Side-chain changes in a minibinder against a rubrerythrin domain

The target is a rubrerythrin diiron-binding domain-containing protein from the PVC group.

Target sequence: MPFDQTKDVLNHARKFHHRLSEFYEDLKDSADMERTRALLDYLSRHEQYLEDCLEEFQQDVDKNVLDSYFQYGSDASKLSGISDFEIKDDMEIEDVVAAAMHFDACLIKFYREIAQKAHTAKVREVFENLLVMEEHEQIELSKTTLELGLVETGHRE

Starting binder, 67 residues: DDDEDEEIEEIYEKALSKLNEIKDEVIKELKELKKSGEVSAQQILAARYKFNRPRAKLYLIYLLALL

Co-folded model of the target and the binder:
Amino acid sequence: MPFDQTKDVLNHARKFHHRLSEFYEDLKDSADMERTRALLDYLSRHEQYLEDCLEEFQQDVDKNVLDSYFQYGSDASKLSGISDFEIKDDMEIEDVVAAAMHFDACLIKFYREIAQKAHTAKVREVFENLLVMEEHEQIELSKTTLELGLVETGHRE
Amino acid sequence: DDDEDEEIEEIYEKALSKLNEIKDEVIKELKELKKSGEVSAQQILAARYKFNRPRAKLYLIYLLALL
């Protein structure tokens, strides 16, 4: 579906977070290892929280920004990477982190492309800000999983 | 073991409650500043993202402690 206005793009991003939350929740229910289930439960709640953040943002943003149109159709920007990711039967924690990094990268790419197509500086700033915030979230995931001993560091022997 | 889990849960809930209290106070103040034009919707969003970091980490620590 083409994206015509800022609010359509935000709704699409909210739906992506919602689908990720459901994806992690479904994987959690079938995961065998307790640490893997814990990570998946964390990821599911994290995505739900980010969906809620965007919902509140959409309520706070000026209507003129929300109603702004993109100058070109949205055929170049897609946020559908969930169905493209191949799931292994025996997913380990590292596989779950890799999936999360992949989905974060999909969202980062999406925001970058949307920002490049923005008609006004105000709209571009919204999506550049979201891009930066999602980059920080990806870094935080990597740091947290390492700090809590869920994944091995490449620097350990 | 049930006693350890109850202690862990109590610590988690107490910590979460304090984080939520701080978050609610900060967000309330930011929303007032937004009404006066001193803070933008984007700044409130960034604050919400930042508050998620300790909450999310605390939750994961809690889940792992129960294992």

All structures and outcomes are computed, so each change in binding is a prediction rather than a measurement.

The first candidate combines L45M, R48F and R55K, and is best thought of as a large downgrade to predicted binding. In the parent sequence, second-helix residue L45 rests against target C53, F57, L130 and M133, while R48 forms a salt bridge with target E56 and R55 meets target Y49. Phenylalanine cannot keep that bridge, but the candidate has no reliable pose from which to assign a cause.

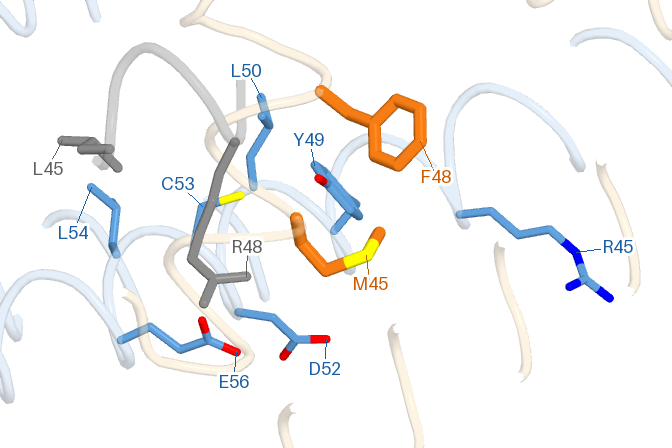
L45M and R48F laid onto the parent pose near target Y49, C53 and E56, with old side chains gray, new ones orange and target residues blue. In every panel, a dashed line is a polar contact in that particular model; the discussion ignores those that don't recur across predictions.

After K31N, Q42L and I44K, predicted affinity is much lower. Binder Q42 originally lies against target F57, E125 and V126, whereas K31 and I44 only graze target D60. The candidate cannot be placed with confidence, leaving the loss unexplained.

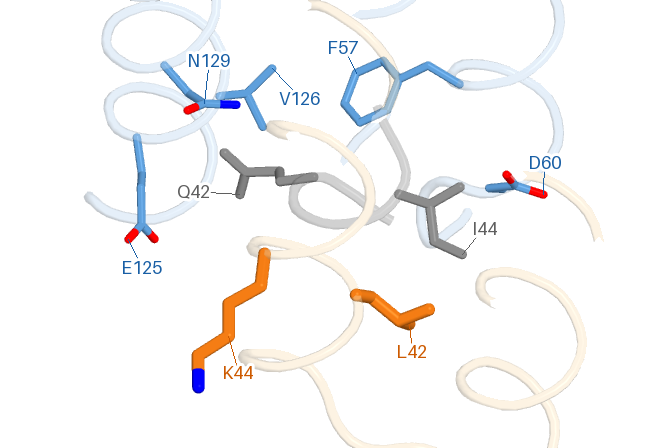
Q42L and I44K laid onto the parent pose near target F57, D60 and V126.

The Q42L, N52Q, L64F candidate is predicted to bind about as well as the parent sequence, which is retained. Binder L42 keeps the glutamine's neighbours and adds target N129, so leucine is tolerable here. Q52 preserves a hydrogen bond to target H46, and F64 trades target R35, L148 and L150 for V151.

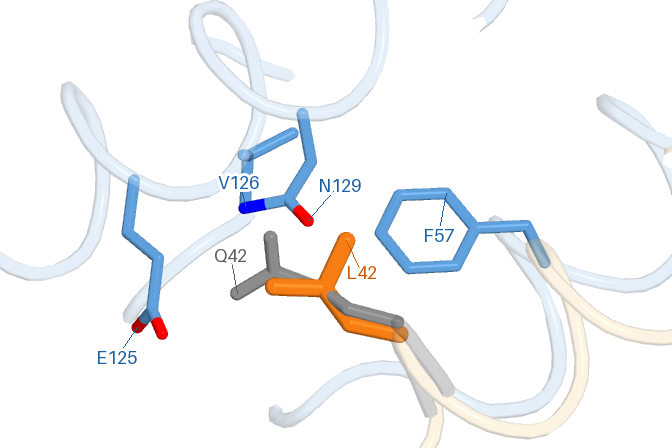
Q42L beside target F57, E125, V126 and N129.

Predicted binding after Y49F, N52A and Y59F, all in the second helix, is better, and this candidate becomes the parent sequence. Binder F49 loses the hydrogen bond to target E134 but stays against L50, C53, M133 and E137. A52 gives up the bond to target H46. F59 exchanges hydrogen bonds to target D41 and R45 for contact with A38 and L39, still touching Y42. Burying polar groups costs their hydration, so removing them may help, although no single change can be credited.

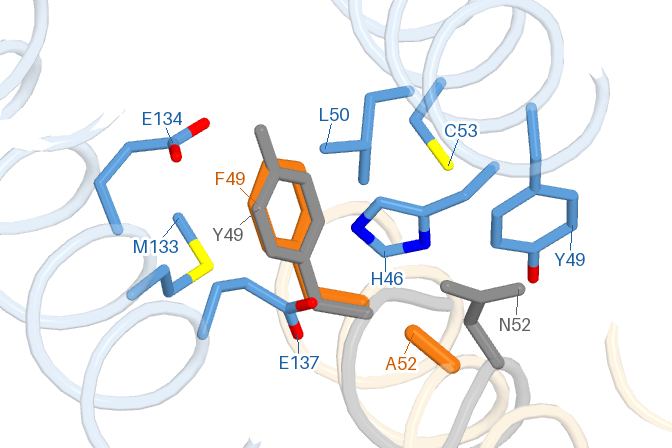
Y49F and N52A near target H46, L50, M133, E134 and E137.

Following R48Q, A56L and I61E, the target is expected to be bound less well. Binder Q48 reduces the salt bridge with target E56 to a hydrogen bond, L56 presses against target Y42 where alanine scarcely reached, and the previously unengaged position 61 meets target L148. Crowding near Y42 is one possible cost, but the contacts do not settle it.

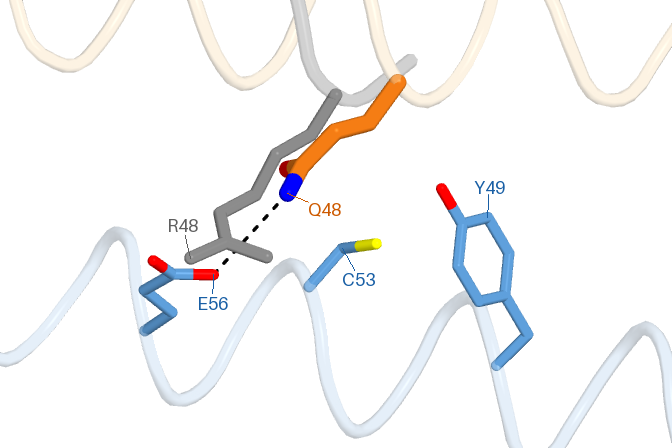
R48Q beside target Y49, C53 and E56.

The predicted outcome of D5Y, K34H and Q42R is a strongly destabilized complex. Y5 removes a binder charge near the like-charged target E34, but H34 loses the lysine's hold on target D60. Binder R42 forms a salt bridge with target E125 while leaving F57 and V126, which suggests that covering this hydrophobic patch matters more than pairing charges beside it.

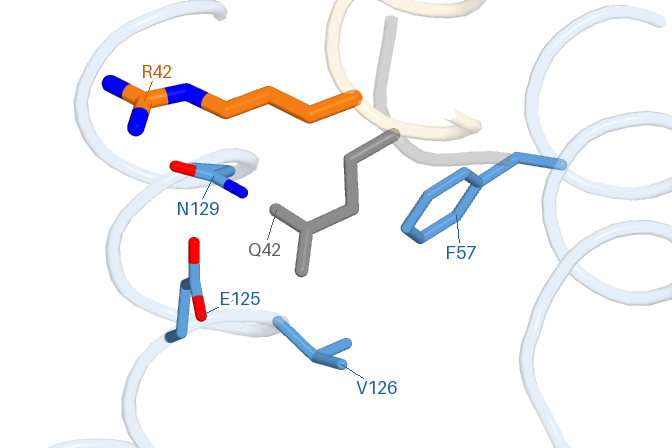
Q42R near target F57, E125, V126 and N129.

E10K, R55H and F59Y together amount to a predicted downgrade. Binder position 10 stays clear of the target, and H55 meets target Y49 as the arginine did. The pose shifts, however, and the restored tyrosine at 59 leaves target A38 and L39 for D41 and R45. Its hydroxyl may be ill suited to the nonpolar site that phenylalanine occupies.

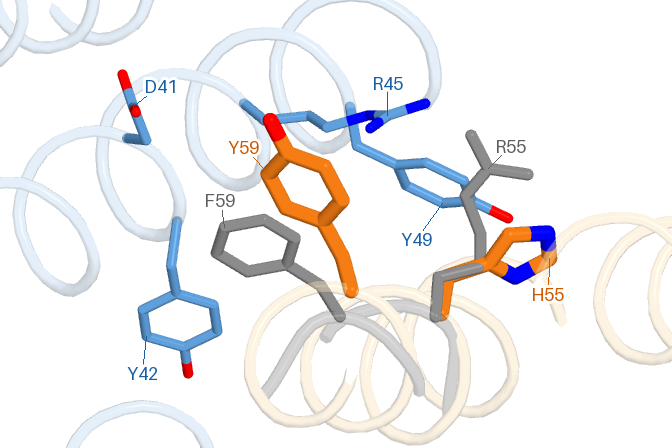
F59Y and R55H near target D41, Y42, R45 and Y49, with the old binder laid onto the new pose.

After E13Y, F51S and L64I, computed affinity falls sharply. In the parent sequence, first-helix E13 pairs with target R45, F51 only brushes target Y49, and L64 touches target V151. No dependable pose emerges. Losing the large F51 side chain might weaken the binder's own fold, though this is conjecture.

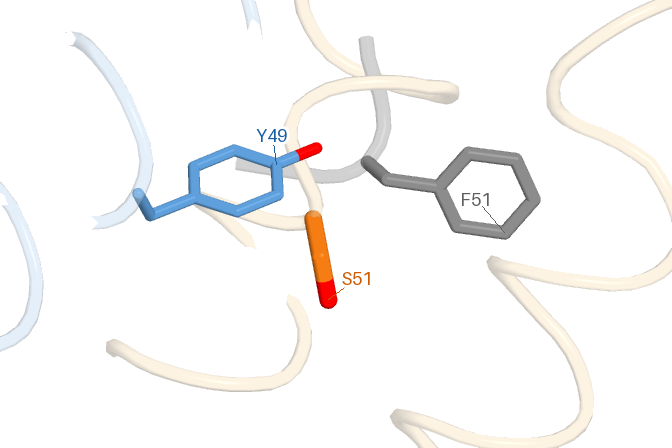
F51S near target Y49.

The Q42M, A46K, R48Q, L64A candidate is predicted to bind more avidly and becomes the parent sequence. Binder M42 covers target F57, V126 and N129, a largely nonpolar patch that plausibly suits methionine. K46, replacing an alanine that hardly reached the target, supplies the hydrogen bond to N129 that Q42 formerly made. Q48 hydrogen-bonds to target E56, so the arginine's salt bridge is dispensable. The small A64 moves from target V151 to L148 and L150, while binder L60 gains target T144 and T145. The credit belongs to the combination.

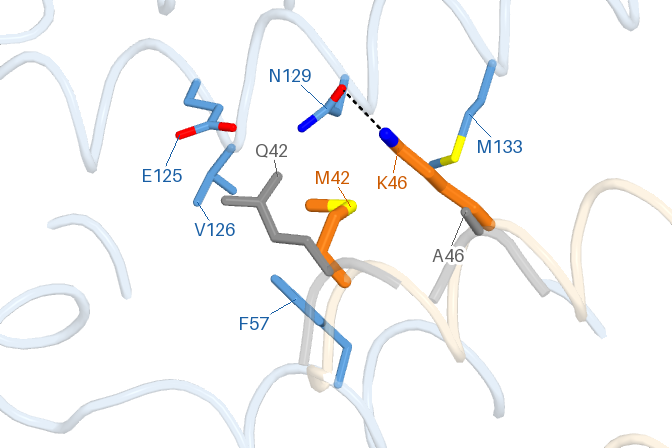
Q42M and A46K among target F57, E125, V126, N129 and M133.

Modelled binding after L45F, Q48K, F49Y and L60V is worse than that of the parent sequence. Binder K48 restores the salt bridge to target E56, and Y49 the hydrogen bond to target E134. However, F45 exchanges target M133 for L130, and the shorter V60 loses target T145 and L150. The recovered polar bonds apparently do not make up for the altered hydrophobic fit.

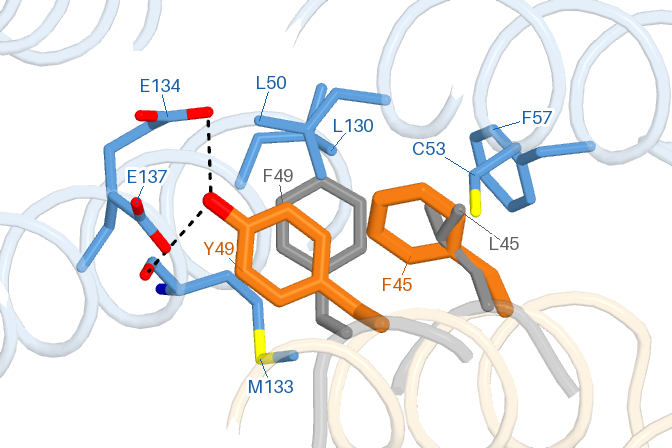
L45F and F49Y near target L50, F57, L130, M133 and E134.

Following K31R, K34E, F59Y and L60A, the target is predicted to be bound far less well. Binder R31 extends the lysine's pairing with target E56 to D60, but E34 sets a negative charge beside that same aspartate. Y59 hydrogen-bonds to target A38 and D41 while leaving L39, and A60 loses target T144, T145 and L150. Repulsion and lost nonpolar contact are both plausible causes.

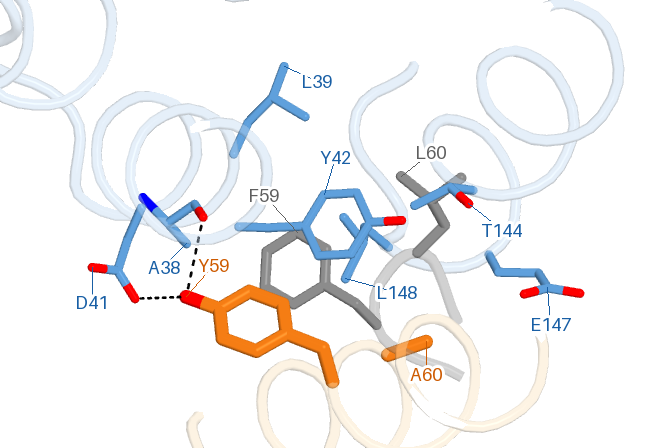
F59Y and L60A near target A38, L39, D41, T144 and E147.

A41P, K50F and I61E leave the predicted stability of the complex about unchanged, and the parent sequence stays. Binder P41 keeps the alanine's contacts with target F57 and D60, probably because proline is easily accommodated at the start of a helix. Position 50 makes no lasting contact with either side chain, and E61 touches target L148 as isoleucine did.

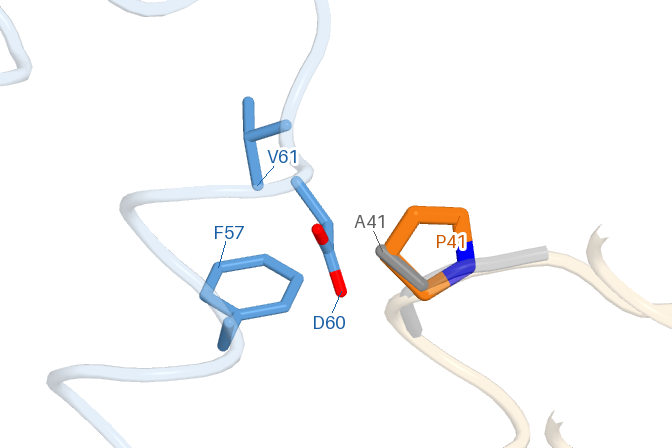
A41P near target F57, D60 and V61.

K31R, L45K, F49G and L67F can be regarded as a severe downgrade to predicted binding. The binder adopts a different pose, abandoning the contacts of positions 31, 45 and 49, and its terminal F67 leaves target R35 for F3, H12, F16, L79 and F110. A charge at 45 and no side chain at 49 probably remove the hydrophobic anchors for the original site around target L54 and M133.

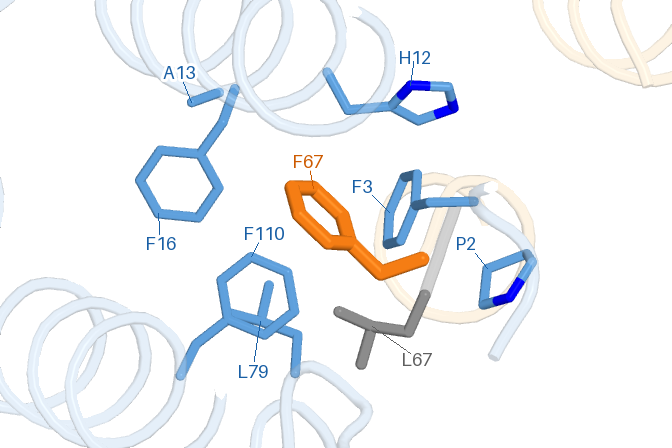
L67F near target F3, H12, F16, L79 and F110, with the old binder laid onto the new pose.

After A41S, L45P and Q48R, the expected affinity is much lower. Binder R48 regains its salt bridge with target E56, but S41 withdraws from target F57, and P45 keeps F57 while losing C53, L54 and M133. Proline at this position lacks the reach of leucine and probably also distorts the helix.

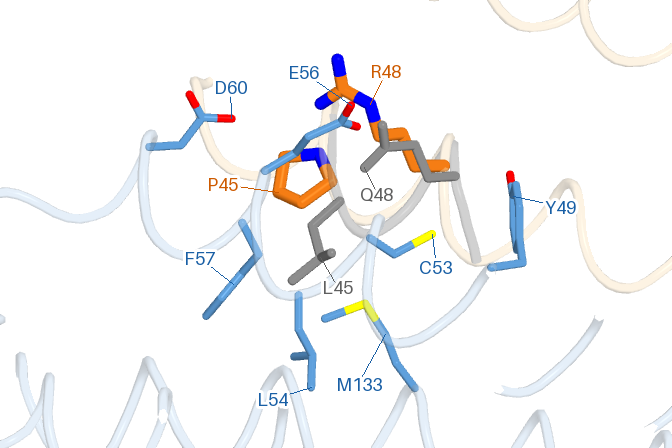
L45P and Q48R near target C53, L54, E56, F57 and M133.

The E9L, L16D, A41P candidate is predicted to bind about as well as the parent sequence and is not carried forward. First-helix positions 9 and 16 have no steady contact with the target before or after, and P41 again sits against target F57 and D60. The similar outcome fits this largely preserved interface.

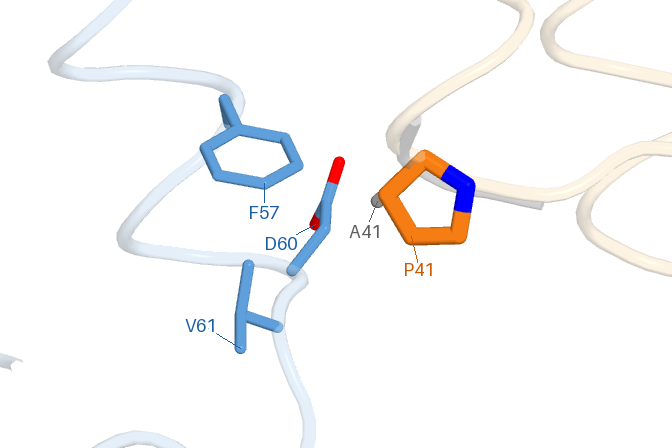
A41P beside target F57, D60 and V61.

Computed binding after Q48N, F59E, L60M and L67E is far worse. Binder N48 no longer reaches target E56, and E59 retains target Y42 but loses A38 and L39. M60 keeps target T144 and T145, trading L150 for Y42 and L148, while E67 adds a salt bridge to its contact with target R35. A carboxylate in place of the ring at 59 is a likely liability, though it is not tested alone.

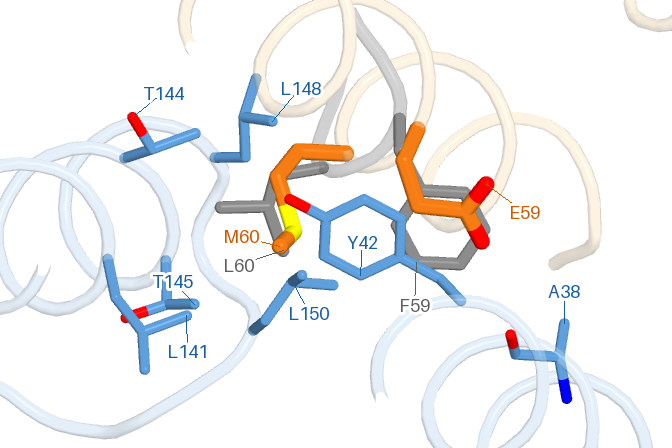
L60M and F59E near target A38, Y42, T144, T145 and L148.

Following K23Y, L45W and A52M, the target is expected to be bound much less well. Binder Y23 adds a hydrogen bond to its contact with target Y49, W45 keeps the leucine's partners and adds target L130, and M52 fills in against target H46, Y49 and L50. These gains do not explain the loss, although the larger side chains may crowd the interface.

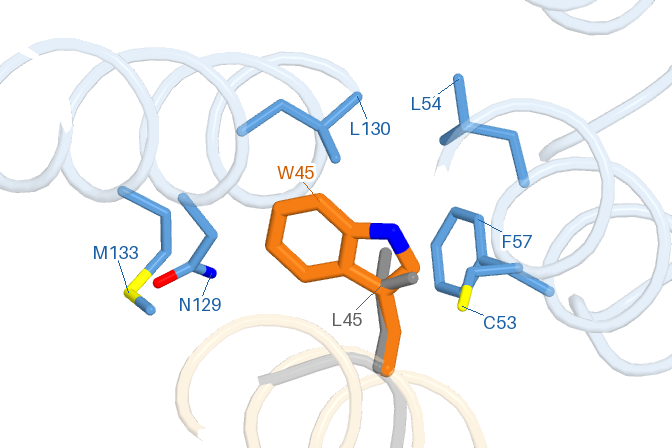
L45W among target C53, L54, F57, L130 and M133.

The predicted outcome of M42H, A52Y and I61M is a heavily destabilized complex. Binder H42 hydrogen-bonds to target N129 but leaves F57 and V126, and K46 loses its own bond to N129. Y52 introduces a bulky ring against target H46 and E137, while M61 remains on target L148. Uncovering the hydrophobic patch and overfilling position 52 may both contribute.

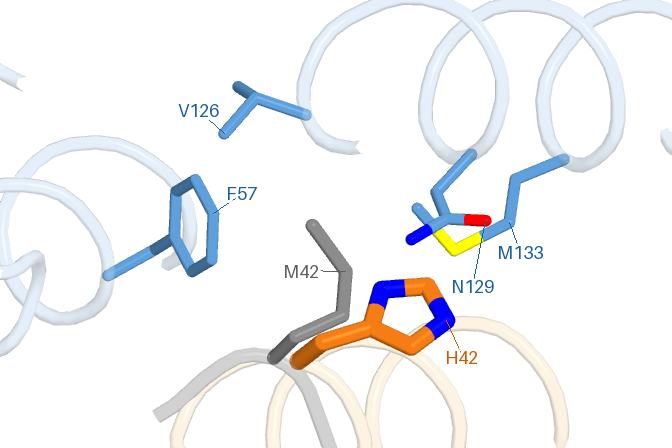
M42H near target F57, V126, N129 and M133.

The best design overall, predicted to bind better than the start and with a confidently modelled interface, carries Q42M, A46K, R48Q, Y49F, N52A, Y59F and L64A.

Final sequence: DDDEDEEIEEIYEKALSKLNEIKDEVIKELKELKKSGEVSAMQILKAQFKFARPRAKLFLIYLAALL

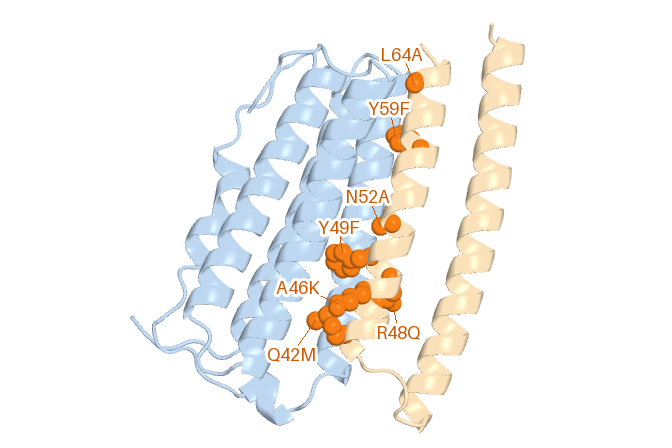
The final complex, with the target pale blue, the binder pale orange and side chains that differ from the start as orange spheres.

Because every candidate combines several changes, the preferences at individual positions are inferences. The predictions favor a binder whose second helix lays nonpolar side chains along the target's helices. At one end, M42 covers target F57 and V126, L45 fits against target C53, L54, F57 and M133, and F49 meets target L50 and M133. At the other, F59 lies on target A38, L39 and Y42, L60 reaches target T144, T145 and L150, and the unchanged L63 contacts target L39 and I93. Alanine serves at binder positions 52 and 64, though both tolerate some larger residues. Polar side chains suit the margins, with binder K46 at target N129, Q48 and K31 at target E56, and K34 at target D60.

The predictions disfavor replacing binder L45 or L60, placing arginine or histidine at 42, putting tyrosine or glutamate at 59, filling 52 with methionine or tyrosine, and setting an acid beside target D60. Above all, they favor keeping a close hydrophobic fit over trading it for another salt bridge or hydrogen bond.